Q: What is the target, and what is the starting design?

A: The target is an Ada metal-binding domain-containing protein from Pseudomonadota, possibly just one domain of it. The binder is an antibody Fv with a heavy chain (HC) and a light chain (LC), each numbered sequentially. All structures and binding outcomes here are computed, and none is measured.

Target: MDMGLDQDACWRAVVARDARFDGRFFTGVVSTGIYCRPVCPARTPKRENVVFHPTAAAAEASGLRACLRCRPETAPDFAGWRGET

Starting design: VH: DVQLQESGPSLVKPSQTLSLTCSVTGDSSTIVLWSWIRKFPGNRLEYMGYVNLLGGADYNPSLKSRISITRDTSKNQYYLDLNSVTTEDTATYYCANRTLRYWGQGTLVTVSA VL: DIVLTQSPATLSVTPGNSVSLSCRASQSVDRNLHWYQQKSHESPRLLIKYASQSMSGIPSRFSGSGSGTDFTLSINSVETEDFGMYFCQQDTEKLATFGGGTKLEIK

The predicted pose of the binder on its target:
Amino acid sequence: MDMGLDQDACWRAVVARDARFDGRFFTGVVSTGIYCRPVCPARTPKRENVVFHPTAAAAEASGLRACLRCRPETAPDFAGWRGET
Amino acid sequence: DVQLQESGPSLVKPSQTLSLTCSVTGDSSTIVLWSWIRKFPGNRLEYMGYVNLLGGADYNPSLKSRISITRDTSKNQYYLDLNSVTTEDTATYYCANRTLRYWGQGTLVTVSA
Amino acid sequence: DIVLTQSPATLSVTPGNSVSLSCRASQSVDRNLHWYQQKSHESPRLLIKYASQSMSGIPSRFSGSGSGTDFTLSINSVETEDFGMYFCQQDTEKLATFGGGTKLEIK
């Protein structure tokens, strides 16, 4: 999907809910239209429904809305990542 | 960047099917959900539904089984079909991405005998 | 369905003055409330996402606040280019809904 994102590494991080990747990419679930943090506590989606984005802004521009459980859109963390939007 | 443009008839007779095309240019490869919105006379906006990259769609219950939103990714085109139209379907129709960041210019469709 | 009620329906203002536009949701939409401007013969333009996050290129005189059910769009020192329709929109569910709009017009 996005340049510089290793798709298999991102997927393994999502399955494991690997906190080392929190804030490094976002998981888009095409079937539900939601994007999440890799550590989101919600059920792991099917791989075929998933796309990965480097920033929350990129996920939103693609048409995905923020997950209400993991709140990937939080202003302090997004604002601090200006160069990644 | 991403640009969207609606095309189709400006006049449709009652009971016919309204069919519109959204053509997408620019960096459309990053968009995964596409939607249709309409604005009625009097400035009321209605979200009609969306289609995702996998072909799944969700529709406004008020449109029930009259609506179909589909895609042809090889042409970068998305389609609206609204069956059995009445004069109450007269509106300006917009295509947009799901989060409504990118909008087409809008096309006025009048339903009249 | 979540109903968004915008008030006032019409707001007349002299350029240079400040205004606030209200959007109230029939149930909590958390921070998933977005603001759009639509000028005559143009498509809607996203101004503020997630209640308070300004989009790139939006003049700093526009700001948003609120969460839950009560939201405000503030315009400090209205300019003549600001006249038009303003809509709130929520997307806490799979289908978005819009408020009825506020028309901002010259006094």
């Amino acid at each position: 999907m996005d340049m510089g994102l290793d798709q298999d590494a991102c997927w393994r991080a999502v399955v494991a809910r690997d906190a080392r990747f929190d804030g490094r990419f976002f998981t888009g679930v095409v079937s539900t239209g939601i994007y999440c943090r890799p550590v989101c506590p919600a059920r792991t989606p099917k791989r075929e429904n998933v796309v990965f984005h480097p920033t929350a802004a990129a996920a939103e521009a693609s048409g995905l809305r923020a997950c209400l459980r993991c709140r990937p859109e939080t202003a302090p963390d997004f604002a601090g990542w200006r160069g990644e939007t | 960047d991403v640009q969207l443009q609606e095309s189709g008839p400006s006049l449709v007779k009652p009971s016919q099917t309204l069919s519109l095309t959204c053509s997408v240019t620019g960096d459309s490869s990053t968009i995964v959900l596409w939607s249709w919105i309409r604005k009625f006379p009097g400035n009321r906006l209605e979200y009609m539904g969306y289609v995702n990259l996998l072909g799944g769609a969700d529709y406004n219950p008020s449109l029930k089984s009259r609506i179909s939103i589909t895609r042809d990714t090889s042409k970068n085109q998305y389609y609206l079909d609204l069956n059995s139209v009445t004069t109450e379907d007269t509106a300006t129709y917009y295509c947009a991405n799901r989060t409504l960041r990118y909008w087409g210019q809008g096309t006025l469709v009048t339903v009249s005998a | 369905d979540i109903v968004l009620t915008q008030s006032p329906a019409t707001l007349s203002v002299t350029p240079g003055n400040s205004v606030s536009l209200s959007c109230r949701a029939s149930q909590s939409v958390d921070r998933n409330l977005h603001w759009y401007q639509q000028k005559s013969h143009e498509s809607p333009r996203l101004l503020i996402k997630y209640a308070s996050q300004s989009m790139s290129g939006i003049p700093s005189r526009f700001s948003g606040s609120g969460s839950g059910t009560d939201f405000t769009l503030s315009i400090n020192s209205v300019e003549t280019e600001d006249f038009g329709m303003y809509f709130c929109q929520q997307d806490t569910e799979k289908l978005a809904t819009f408020g009825g709009g506020t028309k901002l017009e010259i006094k």

Q: How does the antibody sit?

A: It covers the target's stretch from Glu60 to Arg65. In CDR-H1, HC Val32 and Leu33 form backbone hydrogen bonds with target Ser62, while CDR-H2 rests against target Val30. In CDR-H3, HC Asn97 and Thr99 hydrogen-bond to the backbone of target Ala61 and Glu60, respectively. LC Lys49 forms a salt bridge with target Glu60, LC Asp30 forms one with target Arg71, and CDR-L3 meets target Arg65.

Q: The first step combines HC I31Q + HC N97D + LC D91M. HC Ile31 lies against target Ser62, HC Asn97 bonds to target Ala61, and LC Asp91 touches target Arg65. What happens?

A: The modelled interface deteriorates sharply, so the starting design stays. No reliable placement of the antibody emerges, leaving no new contacts to read. Aspartate lacks asparagine's hydrogen-bond donor, and methionine removes a negative charge beside an arginine. Either could hurt, but the mutations cannot be judged separately.

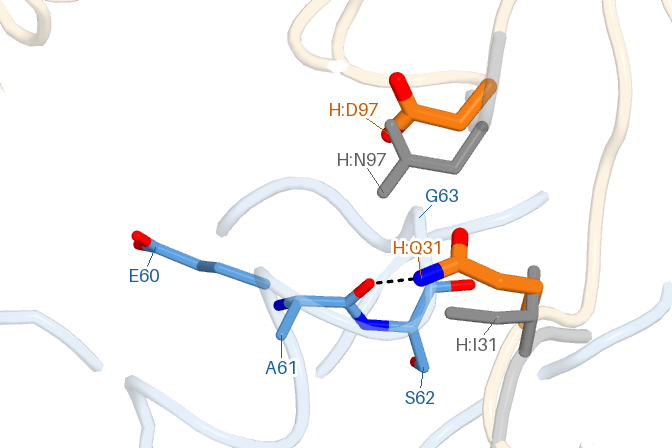
HC I31Q and HC N97D near target Glu60, Ala61, Ser62 and Gly63, with old side chains gray, new ones orange and target residues blue. Here and below, any dashes link polar atoms that lie close in one sampled model; the discussion ignores those that don't recur across predictions.

Q: LC Tyr50, in CDR-L2, touches target Glu60, Ala66 and Glu73 and hydrogen-bonds to the Ala66 backbone. What does LC Y50W do?

A: Computed binding holds about level, and tyrosine stays. Tryptophan covers the same residues but bonds to Glu60 instead, while LC Thr92 loses its backbone bond to target Arg65. The larger ring seems to fit without a net benefit.

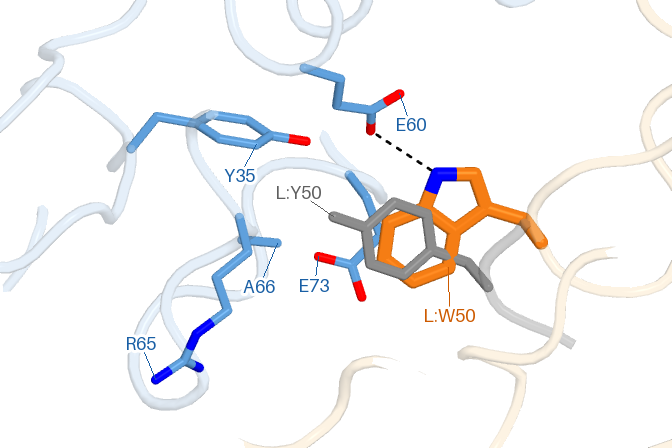
LC Y50W with target Glu60, Arg65, Ala66 and Glu73.

Q: HC Arg101, in CDR-H3, has no persistent contact with the target. How does HC R101Y fare?

A: The modelled interface improves, making this the best design so far. Tyrosine hydrogen-bonds to target Glu60 and lies against both it and Ala61. A rigid ring with a polar tip probably suits this helix surface better than a flexible arginine. Elsewhere, LC Arg31 now sits near the like-charged target Arg71.

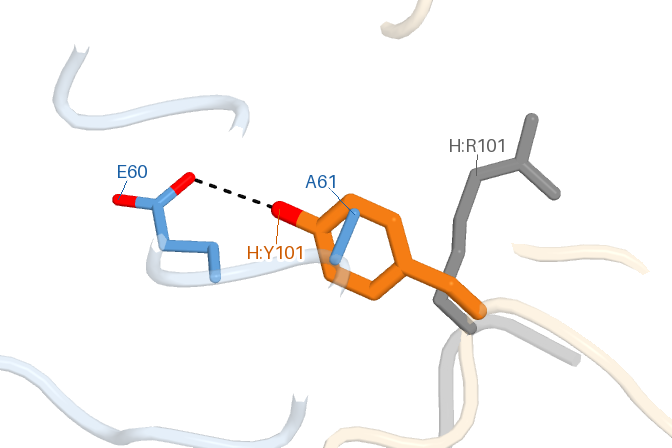
HC R101Y beside target Glu60 and Ala61.

Q: With Tyr101 carried forward, what about HC V32L? The valine touches target Val30, Ser62 and Leu64, and its backbone bonds to Ser62.

A: Computed binding goes up, and leucine joins the best design so far. It keeps its hold on Ser62 and reaches target Val51, though the Val30 and Leu64 contacts fade and HC Leu33 leaves target Gly33. The longer side chain may fill this hydrophobic patch better.

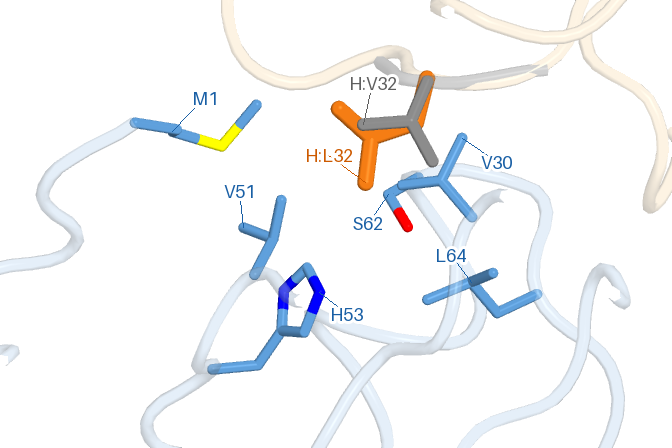
HC V32L among target Val30, Val51, Ser62 and Leu64.

Q: Next is HC S29G + HC T30K + LC T92D. HC Ser29 grazes target Met1, HC Thr30 grazes target Met3 and Ser62, and the LC Thr92 backbone bonds to target Arg65. Do these matter?

A: The modelled interface is about as good as before, and none is kept. Gly29 makes no lasting contact, Lys30 brushes target Ala61 and Ser62, and Asp92 only skims target Arg65 and Leu68, without the backbone bond. These positions look peripheral, although opposing effects could cancel.

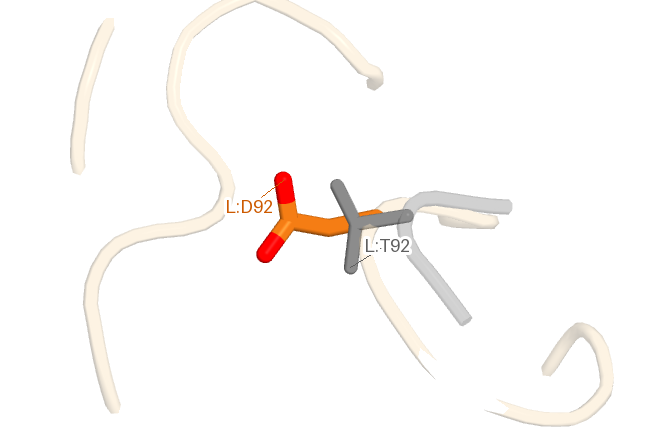
LC T92D, with no target residue near enough to be drawn.

Q: LC Y50F removes the hydroxyl from the ring that rests on target Glu60, Ala66 and Glu73 and bonds to Ala66. What follows?

A: Computed binding hardly moves, so tyrosine remains. Phenylalanine keeps the ring contacts without the hydrogen bond, and HC Leu32 picks up target Leu64. Together with the tryptophan result, this suggests that the hydroxyl is dispensable and different aromatic rings serve equally well.

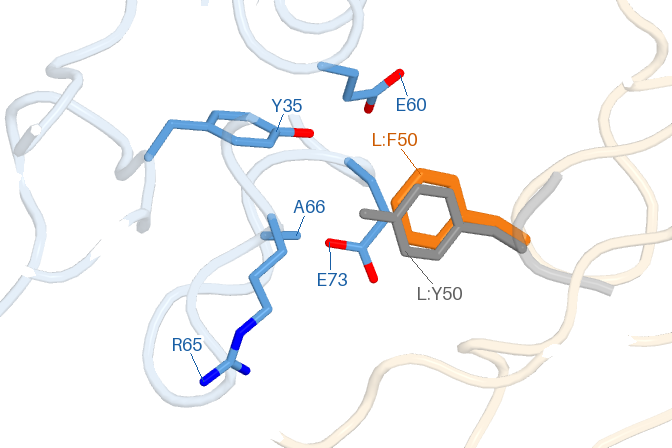
LC Y50F with target Glu60, Arg65, Ala66 and Glu73.

Q: HC Tyr101 bonds to target Glu60 and covers Ala61. What comes of HC Y101D?

A: Computed binding goes down, and tyrosine is retained. Aspartate scarcely reaches Glu60. Contacts also shift around target Arg65, which gains bonds to HC Thr99 and LC His34 but parts from HC Arg98, and HC Leu54 leaves target Val30. Losing the ring and placing a negative charge near a glutamate probably explain the decline.

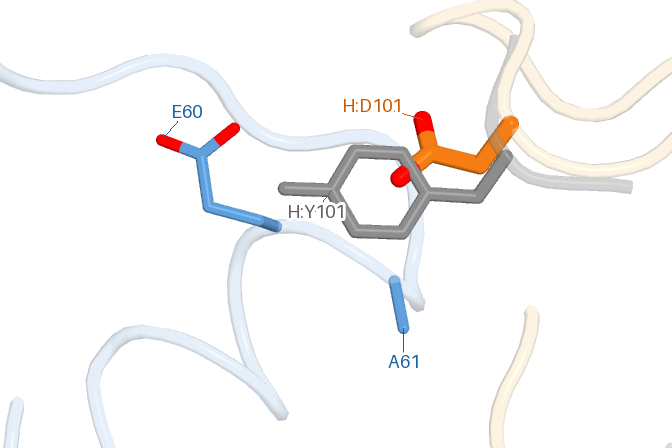
HC Y101D beside target Glu60 and Ala61.

Q: What about HC T30K alone, replacing the threonine that lightly touches target Met3 and Ser62?

A: There is no clear change in the modelled interface, and the mutation is dropped. Lysine again just brushes target Ala61 and Ser62, apparently finding no partner for its charge.

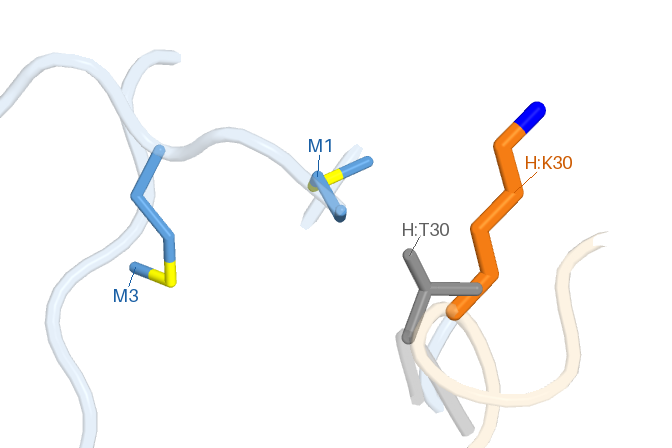
HC T30K near target Met1 and Met3.

Q: And HC T30N, at that same loosely engaged threonine?

A: Computed binding stays about the same, so Thr30 remains. Asparagine settles against target Met1 and Met3. The end of a chain is often mobile, which may be why contact there earns so little.

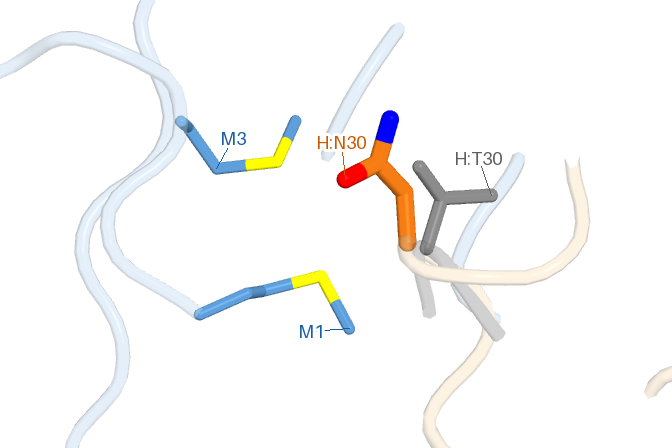
HC T30N near target Met1 and Met3.

Q: HC Arg98, in CDR-H3, now hydrogen-bonds to the backbone of target Gly33 and Gly63. It also lies against Gly63 and the like-charged target Arg65. How does HC R98W turn out?

A: The modelled interface deteriorates severely, and arginine stays. The antibody no longer has a dependable position on the target, so the contacts offer no explanation. One possibility is that the broad, rigid ring cannot fit where a flexible arginine can.

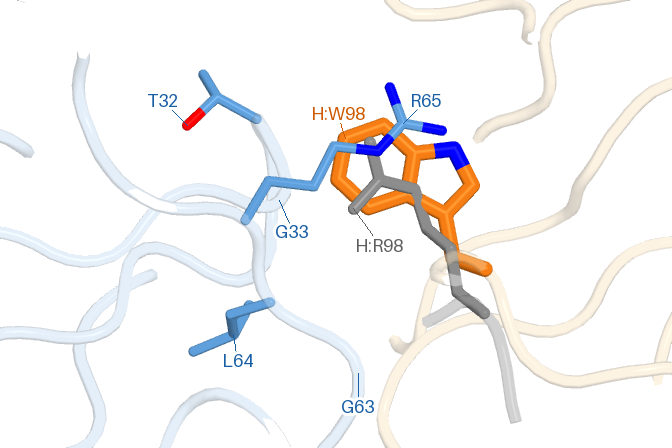
HC R98W with target Thr32, Gly33, Gly63, Leu64 and Arg65.

Q: Then comes HC L33I + HC R98G + LC Y50F. HC Leu33 touches target Gly63 and Leu64 and shares a backbone bond with Ser62. HC Arg98 bonds to target Gly33 and Gly63, and LC Tyr50 to target Ala66. What is the result?

A: Computed binding goes up, and all three enter the best design so far. Ile33 keeps only the Leu64 contact, Gly98 just skims Gly63, and Phe50 retains the ring contacts without the bond. HC Leu32 also gains target Leu64.

Y50F was neutral alone, which hints at the HC mutations, but neither is isolated. Removing arginine may relieve crowding and repulsion near target Arg65, and isoleucine may sit better against Leu64. In either case, the prediction gets better despite lost hydrogen bonds.

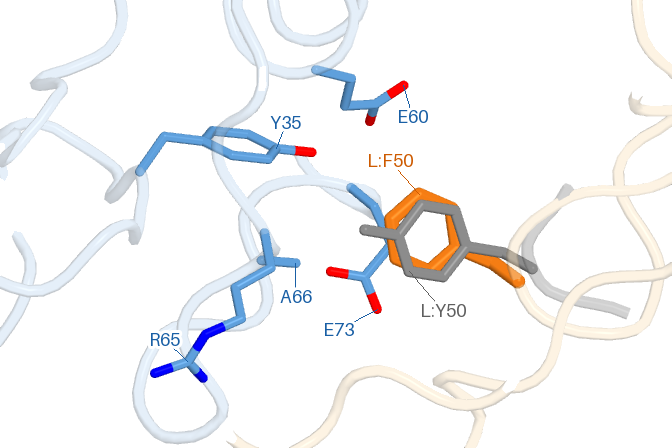
LC Y50F with target Glu60, Arg65, Ala66 and Glu73.

Q: In this design, the backbone of LC Glu93, in CDR-L3, bonds to target Arg65. What does reversing its charge with LC E93R do?

A: It leaves the modelled interface about level, and glutamate stays. Arginine makes the same bond. Because that contact uses the main chain, the side chain's charge probably matters little.

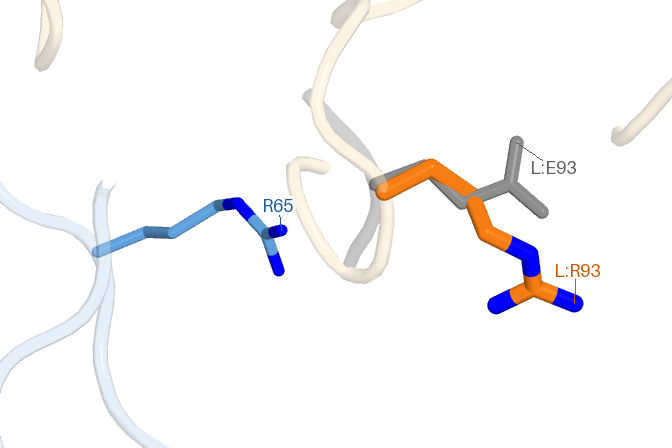
LC E93R beside target Arg65.

Q: HC Gly98 has only a faint contact with target Gly63. What happens with HC G98N?

A: Computed binding is essentially unchanged, so glycine is kept. Asparagine rests on Gly63 and bonds to its backbone. HC Thr99 gains contact with target Glu60, while HC Ile33 loses target Leu64. These changes may offset one another, and the position evidently has room for a modest neutral side chain.

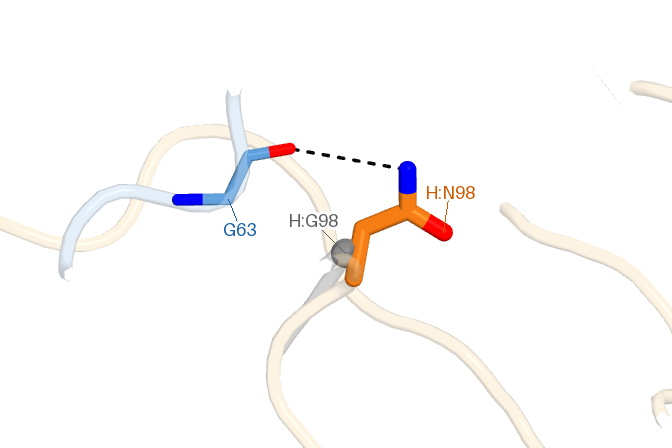
HC G98N beside target Gly63.

Q: How about HC S29D + HC G98P + HC Y101V? Ser29 grazes target Met1, Gly98 grazes target Gly63, and Tyr101 engages target Glu60 and Ala61.

A: Computed binding goes down steeply, and all are discarded. Asp29 still only grazes Met1, Pro98 presses against Gly63, and Val101 gives up Glu60 and hardly reaches Ala61. HC Thr99 gains contact with Glu60, but LC Asp91 loses target Arg65. Removing the tyrosine is a plausible cause, given Y101D, although proline could also strain CDR-H3. This step cannot apportion the loss.

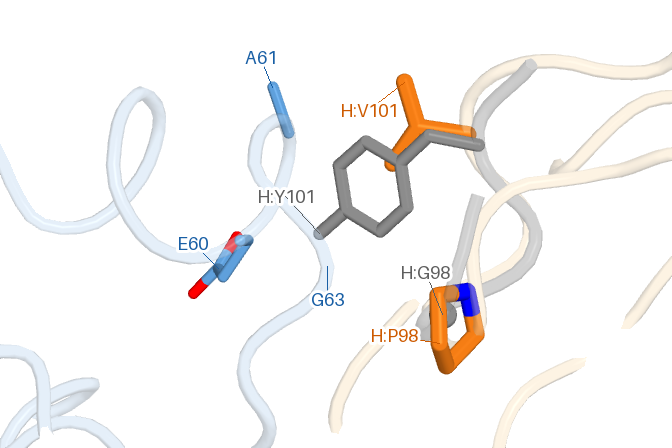
HC Y101V and HC G98P with target Glu60, Ala61 and Gly63.

Q: What does HC S29Y make of the serine's glancing contact with target Met1?

A: The modelled interface is neither better nor worse, and serine remains. Tyrosine finds no stable partner, suggesting that this position lies outside the useful binding surface.

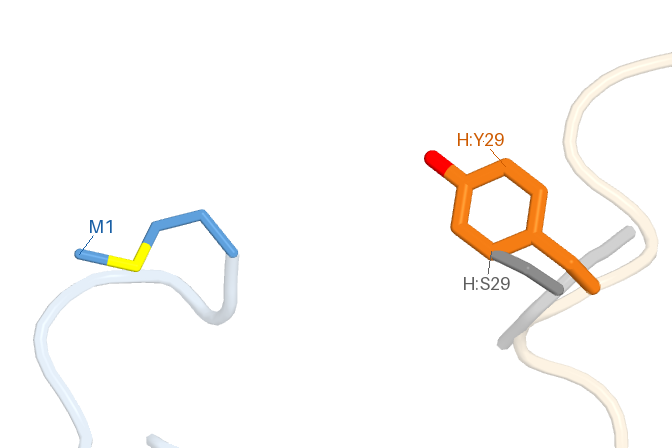
HC S29Y near target Met1.

Q: HC Asn97 hydrogen-bonds to the backbone of target Ala61. What is the effect of HC N97S?

A: The modelled interface deteriorates, so asparagine stays. Serine has no consistent contact with the target and is probably too short to make the bond. A need for a hydrogen-bond donor with enough reach would also fit the earlier N97D combination, though other mutations were involved there.

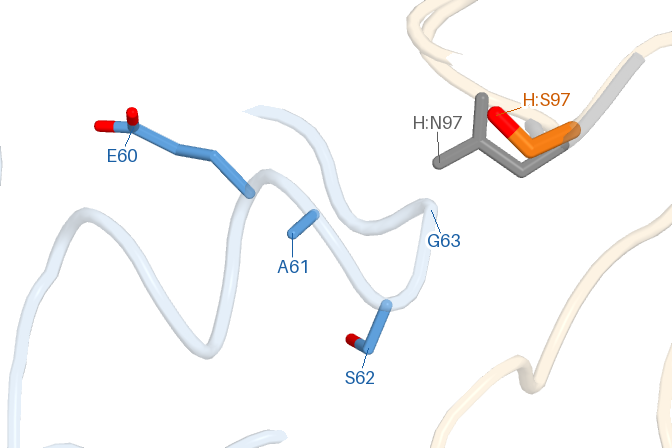
HC N97S with target Glu60, Ala61, Ser62 and Gly63.

Q: Which design is best overall?

A: It is the one carrying HC V32L + HC L33I + HC R98G + HC R101Y + LC Y50F. Its computed binding is far above that of the starting design, and its interface is predicted with confidence.

Final design: VH: DVQLQESGPSLVKPSQTLSLTCSVTGDSSTILIWSWIRKFPGNRLEYMGYVNLLGGADYNPSLKSRISITRDTSKNQYYLDLNSVTTEDTATYYCANGTLYYWGQGTLVTVSA VL: DIVLTQSPATLSVTPGNSVSLSCRASQSVDRNLHWYQQKSHESPRLLIKFASQSMSGIPSRFSGSGSGTDFTLSINSVETEDFGMYFCQQDTEKLATFGGGTKLEIK

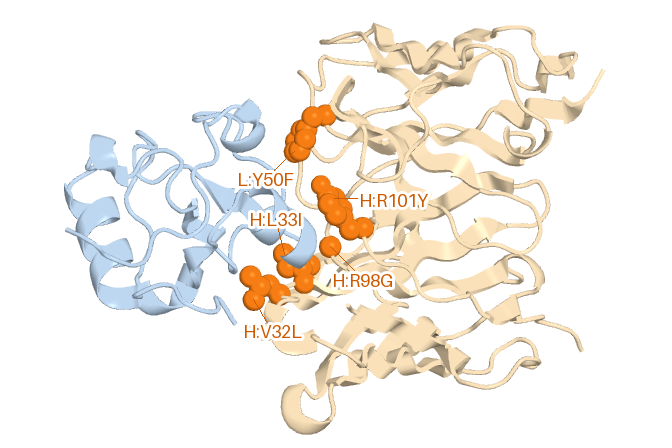
The whole final complex, with the target pale blue, the binder pale orange and side chains that differ from the start as orange spheres.

Q: What does this target want from a binder?

A: The predictions favor a close fit around target Glu60 to Leu64. That means tyrosine at HC 101 to cover Glu60 and Ala61, asparagine at HC 97 to reach the Ala61 backbone, and leucine at HC 32 against Val51, Ser62 and Leu64. Glycine or asparagine suits HC 98, at least alongside a hydrophobic isoleucine at HC 33, and all the aromatic rings tried serve at LC 50.

The best design also retains the HC Thr99 bond to target Glu60, the CDR-H2 contacts around target Val30, and the salt bridges from LC Lys49 and Asp30 to target Glu60 and Arg71, though none of these is tested directly.

The predictions argue against tryptophan at HC 98, aspartate at HC 101 and serine at HC 97. Proline at HC 98, valine at HC 101 and aspartate at HC 97 are suspect, but appear only in combinations. Little is predicted to come from changing HC 29, HC 30 or LC 93, or from adding a hydrogen bond at the expense of other contacts.